The site on this bacterial iron-containing alcohol dehydrogenase posed a problem of mixed chemistry: a binder had to cover a largely helical surface rich in alanine and leucine while accommodating the arginines, amides and loop backbone among them. The starting design was a 63-residue minibinder with three helices. All structures were computer models, and each effect on binding was predicted from them, not measured.

Target sequence: MRILTSLQPHRIVFGCGCLTDALEYIASLPEVRIHLVSSPSQRTTIASMQHILDEKGFNVTVDDTISAEPTQAAFANALNKARQANPTCIVGLGGGSPLDVAKLLAAFLHNDQEVEDTFGINLLQGRNCHLICIPTTAGTGSEVSPNAILLDETARLKKGVISPYLVPDATFIDPELTRSLPPQVTAFTGMDALTHCIEAYTNRFAHPLVDLYALEGIRLCATFLARAVANGNDIEAREGMARASLYGGLCLGPVNTAAVHALAYPLGGEFHVPHGLSNAVLLPAVFRFNCEASPDRHAAVALALGVQQHASVSETAQAGAKALAALSRLCGLDCDLRRYGVVSETVPRMAEMAMTVTRLLRNNPREVTHADAEKLYRESLNL

Starting binder sequence: MDLSKIEFESEEDLYKARRFALQAMATSDEEEAEKLLDQFFEAVRRFAKKEGNKELYDLYSKN

The two are predicted to dock like this:
Amino acid sequence: MRILTSLQPHRIVFGCGCLTDALEYIASLPEVRIHLVSSPSQRTTIASMQHILDEKGFNVTVDDTISAEPTQAAFANALNKARQANPTCIVGLGGGSPLDVAKLLAAFLHNDQEVEDTFGINLLQGRNCHLICIPTTAGTGSEVSPNAILLDETARLKKGVISPYLVPDATFIDPELTRSLPPQVTAFTGMDALTHCIEAYTNRFAHPLVDLYALEGIRLCATFLARAVANGNDIEAREGMARASLYGGLCLGPVNTAAVHALAYPLGGEFHVPHGLSNAVLLPAVFRFNCEASPDRHAAVALALGVQQHASVSETAQAGAKALAALSRLCGLDCDLRRYGVVSETVPRMAEMAMTVTRLLRNNPREVTHADAEKLYRESLNL
Amino acid sequence: MDLSKIEFESEEDLYKARRFALQAMATSDEEEAEKLLDQFFEAVRRFAKKEGNKELYDLYSKN
């Protein structure tokens, strides 16, 4: 068994209403100066938090402008604002974008590295700022992961900063904060959480300690995702998806993702396809491609998705790919990406860009060549 | 299973239908799976209309 290192937040608090516990935790920090990092969609929650903290006498500044896949330029602007506020604590509130930005801001606040030089693994020098993450989506797992993703507009490719310094000091997961998410966003983020769990379980570097999170996260997505999409006020389904997102997020540090995410990055980078939609489109074909590399593990995923056991392990594993496609359709996802400009003529350059995502492709249980990447895109996109 | 007999008036009905549609889609019988998906989509649209949820209705109306 290989040596595994899993760095997690010092404190993970999970439960409906625990936003109150987050405010109490913030208020317990000595001489705290708070910078809230969020998106326009969270302005009501931000106003409530700010009011409560202001009444307690705490200094609170806010940047609520993070709304989409953040670019290097958007990060630079946010960093300038954060430095002017001179906080001791950064609180990320939102989906993956504001959480990733918050994590990077905390690491760069007193750091003179350029963000461009930190893409990759363990290139950050340190972090001298307290970091709290409060997710309002159930998907990316950014609230517990060492990953932060920015769009490199020049390369038209999403790039990751992976570092222990991006793991929050405290994370507060309140499923009530996800109730107002639109059905489509619920579907996108949930497919991302599912993909994190599947890619960790089928990973070349899969590990029994992470398998506990991965396999249960798959079961939770199979049980609750379509239910949460169909009714956003179904708090049991929202709690289930929040758990799946957490479990997927805990897999990202010690194991991380693989070919689905590597192939998804050019779709997001050039065509601005929502990340979870990209994953949902790619997942059946990549799963099918990977089956023969580890049939027993793919069959276990299929069973966790609710597939009935077939006569052979290989047949059970292959049925998993159909189950994944079915789940996307049950969530109402439209997997025709031609509306984003993704066509046959774009496949070769998407494959070329995907092949540069070597940190993720190396994790895939089956080697992915340039030709494989093109075939996977064409199969996934019906091109 | 005949999903047209389920009224889809509750979250439990939607949960049952989703389970059966997923299982049907995992078989090799694509015609049956498509029929179950069509029934499921119609049931979700009825629920969305009852709840006044336009975003949900539109999401399940793509074809």

Each variant was made from the template, meaning the best design up to that point, and all mutations were in the binder.

The first variant, Leu59Met + Tyr60His, altered helix 3. Leu59 had rested on target Pro183, Gln184 and Gly332, while Tyr60 lay against target Val229, Leu330, Cys331 and Gly332 and hydrogen-bonded to the Leu330 backbone. Predicted affinity fell sharply, and the binder could no longer be placed reliably. The shorter histidine may have failed to reach that backbone, though the two effects could not be separated.

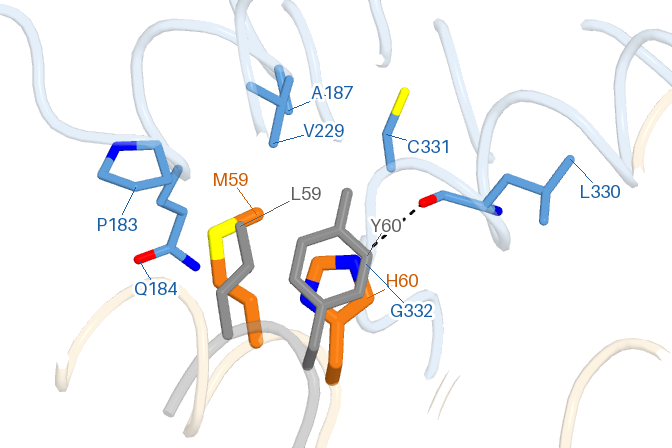
Leu59Met + Tyr60His near target Pro183, Val229 and Leu330, with old side chains gray, new ones orange and target residues blue. Throughout, dashed lines are the polar contacts of just the one model drawn; some don't hold up in repeat predictions, and the text doesn't count them.

Tyr60Leu changed only the tyrosine that bridged target Val229 and Leu330. Again predicted affinity fell steeply, with no dependable binding mode. Leucine is hydrophobic but has neither ring nor hydroxyl, so nonpolar character alone seemed insufficient here.

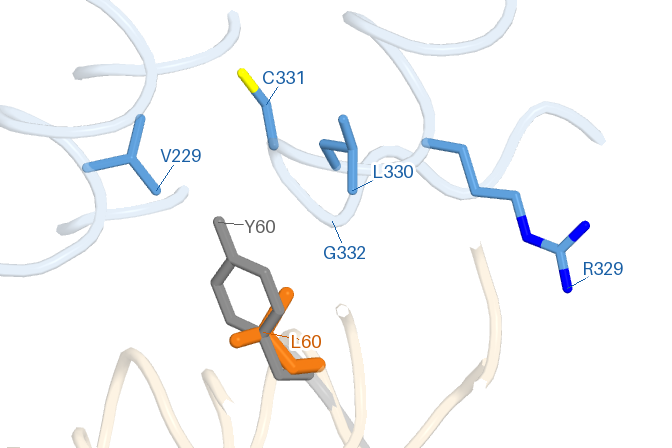
Tyr60Leu beside target Val229, Leu330, Cys331 and Gly332.

In helix 2, Leu37Phe + Phe41Lys replaced two residues that leaned on target Arg329, with Leu37 also touching Leu330. Predicted affinity rose, and this variant became the template. The binder shifted: Phe37 additionally reached target Ala326 and Met25 met target Leu305, although Glu11 lost its hydrogen bond to target Asn231. Broader nonpolar contact may have outweighed the repulsion between Lys41 and target Arg329, but neither mutation was tested alone.

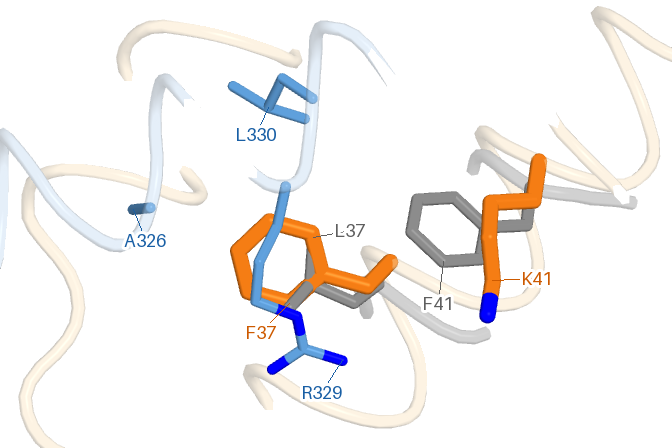
Leu37Phe + Phe41Lys with target Ala326, Arg329 and Leu330.

Arg18Pro + Phe40Val exchanged a helix 1 arginine lying on target Thr223 and a helix 2 ring lying on target Leu330. A large fall in predicted affinity followed, and the binder's position became uncertain. Proline probably disturbed the helix, and valine may have left Leu330 less covered; either could have been responsible.

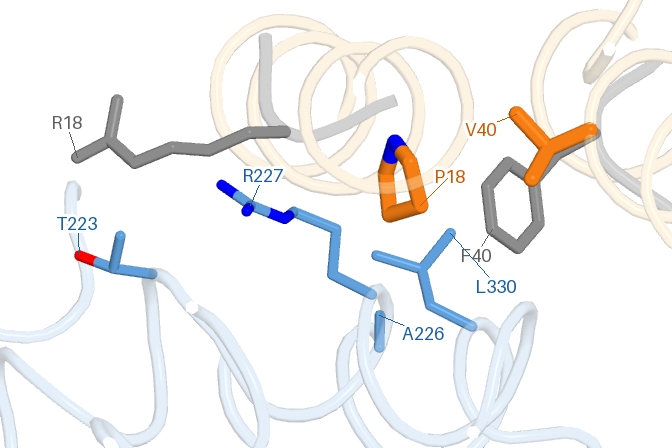
Arg18Pro + Phe40Val laid onto the template's pose, near target Thr223, Arg227 and Leu330.

Val44Gln put an amide where helix 2 touched target Ala230. Predicted affinity was essentially unchanged, so the template kept valine. Gln44 still contacted Ala230, suggesting that its methylene groups could stand in for the small hydrophobic side chain.

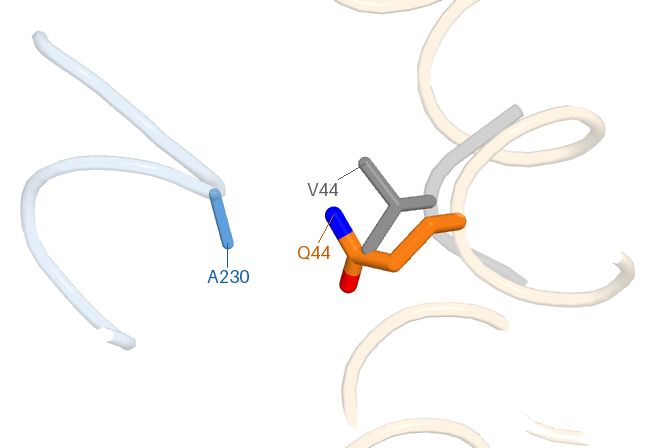
Val44Gln next to target Ala230.

Leu56Phe enlarged the helix 3 residue seated against target Pro183 and Ala230. This mutation alone made predicted affinity fall far below the template's, and no convincing complex emerged. The rigid ring was probably too bulky for the space that leucine filled.

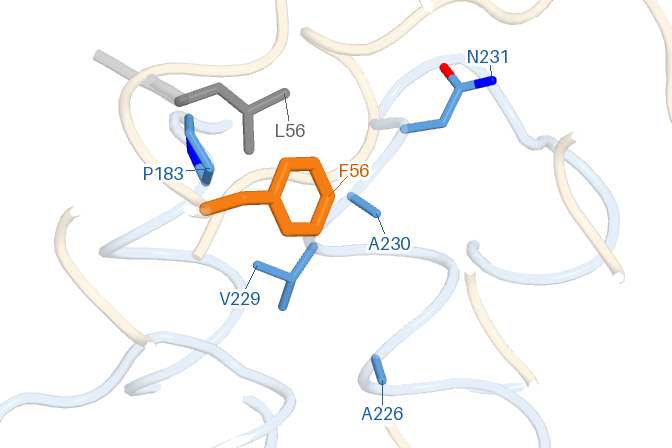
Leu56Phe superimposed on the template's pose, with target Pro183, Val229 and Ala230.

Leu22Phe + Glu34Leu replaced a helix 1 leucine that only grazed target Ala222, Leu305 and Gly306, and a helix 2 glutamate that formed a salt bridge with target Arg329. Predicted affinity fell heavily, leaving no trustworthy contacts to inspect. Leucine could not keep the salt bridge, a plausible cost, but crowding by Phe22 was also possible.

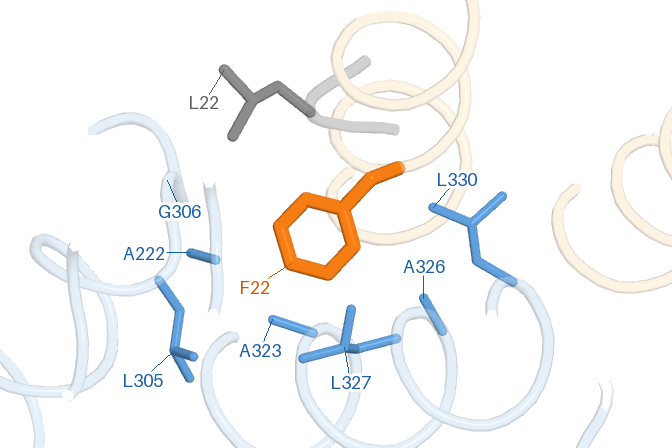
Leu22Phe among target Ala222, Leu305, Gly306 and Leu330.

Leu22Met changed that lightly engaged leucine by itself. Predicted affinity fell, even though Met22 nestled against target Leu305, Ala323, Leu327 and Leu330. The binder moved, and its Met25 lost contact with target Leu305, so the new methionine may have competed for a patch that Met25 already served.

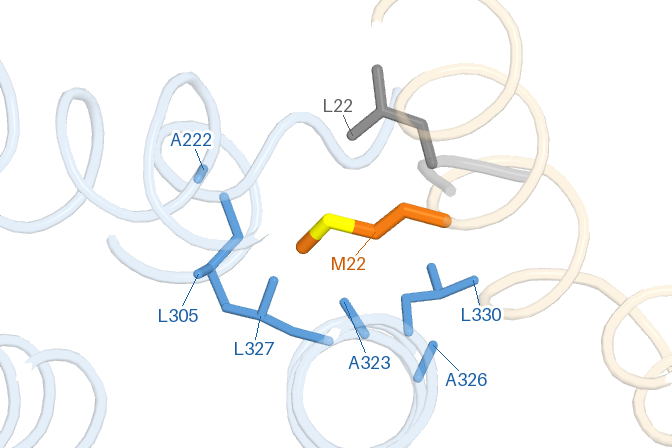
Leu22Met with the old binder laid onto the new pose, near target Leu305, Ala323, Leu327 and Leu330.

Leu22Ala + Leu59Asn shortened the same helix 1 residue and put a polar group in place of the leucine on target Pro183, Gln184 and Gly332. The fall in predicted affinity was severe, and no clear docking arrangement remained. Asparagine may have covered the proline poorly, although a cost from Ala22 could not be excluded.

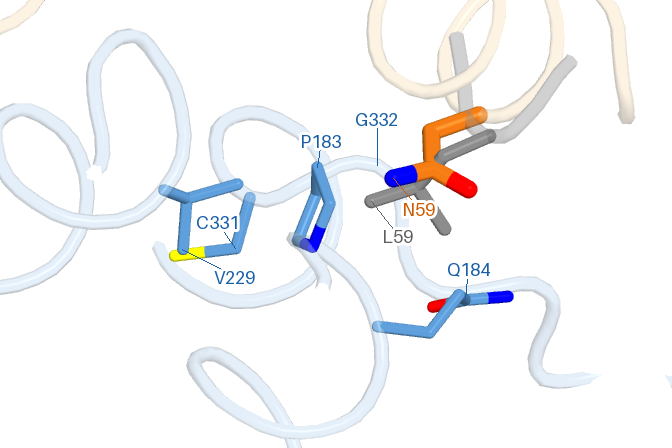
Leu59Asn beside target Pro183, Gln184 and Gly332.

Leu56Pro + Tyr60Thr replaced the leucine on target Pro183 and Ala230 together with the tyrosine bonded to target Leu330. Predicted affinity fell a long way, and the modelled placement was unreliable. Proline likely distorted helix 3, while threonine's hydroxyl probably sat too close to its own main chain to substitute for tyrosine's.

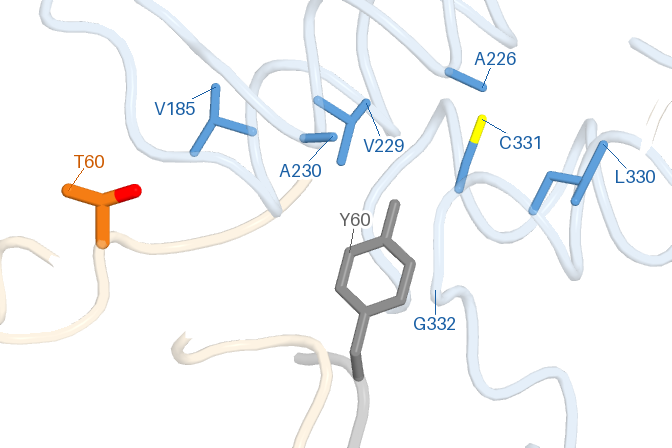
Tyr60Thr laid onto the template's pose, with target Val229, Leu330 and Gly332.

Leu59Tyr introduced a phenol where leucine met target Pro183, Gln184 and Gly332. Predicted affinity rose sharply, making this the new template. Tyr59 preserved those contacts, added target Cys331, and hydrogen-bonded to the backbone of Cys331 and Gly332. The likely advantage was a ring that covered the proline while its hydroxyl satisfied backbone polar groups. Binder Lys41 also no longer sat close to target Arg329.

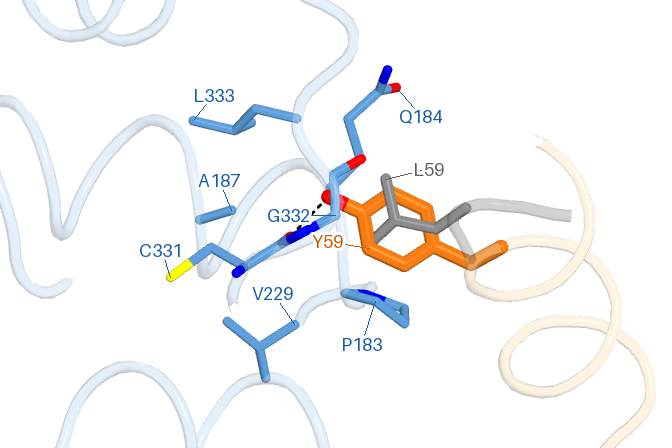
Leu59Tyr with target Pro183, Gln184, Cys331 and Gly332.

Met25Glu + Glu55Gly altered a helix 1 methionine surrounded by target Leu305, Ala323, Ala326, Leu327 and Leu330, and a helix 3 glutamate touching target Pro183. Predicted affinity fell greatly. The binder shifted, Glu25 retained only Ala326, and Gly55 made no lasting contact. A carboxylate was probably too costly to bury in that nonpolar patch, and glycine may also have loosened helix 3.

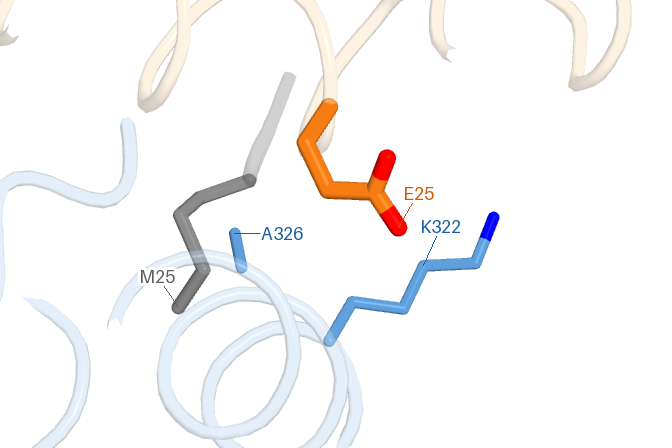
Met25Glu near target Lys322 and Ala326, with the old binder laid onto the new pose.

Ser10Asn + Phe37Val changed a helix 1 serine with no persistent target contact and the ring lying on target Ala326, Arg329 and Leu330. Predicted affinity rose, and both mutations were kept. Asn10 remained unengaged, while Val37 held Arg329 and Leu330. Elsewhere, binder Ser28 gained a backbone hydrogen bond to target Lys322, binder Glu30 touched that lysine, and Phe40 reached target Ala226. The smaller valine may have let its neighbours settle closer, but its effect was not isolated.

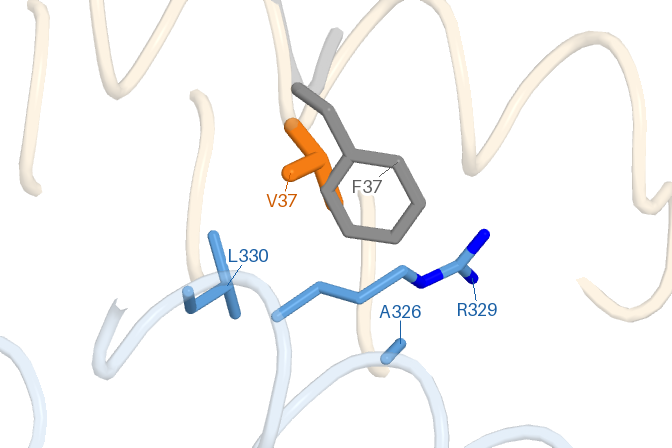
Phe37Val against target Ala326, Arg329 and Leu330.

That variant was the best overall. It carried Ser10Asn + Leu37Val + Phe41Lys + Leu59Tyr relative to the start, and its predicted affinity was far higher, with a confidently modelled interface.

Final binder sequence: MDLSKIEFENEEDLYKARRFALQAMATSDEEEAEKLVDQFKEAVRRFAKKEGNKELYDYYSKN

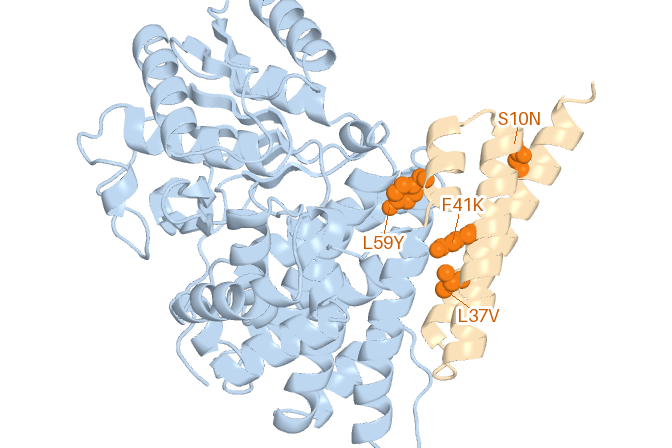
The whole final complex, with the target pale blue, the binder pale orange and side chains that differ from the start as orange spheres.

Taken together, the predictions favored tyrosines at binder positions 59 and 60, pairing ring contacts around target Pro183 and Val229 with hydrogen bonds to the target backbone from Leu330 to Gly332. Beside them, position 56 favored leucine over phenylalanine. The best models also kept hydrophobic Met25 and Phe40 against target Leu330, although these were only ever changed alongside other residues. Position 37 accommodated nonpolar side chains of different sizes, and position 44 accepted valine or glutamine. The predictions argued against smaller replacements for Tyr60 and against methionine at 22. Less certainly, because the mutations came in pairs, they also disfavored a charge at 25, loss of the glutamate at 34, and proline or glycine within the contacting helices.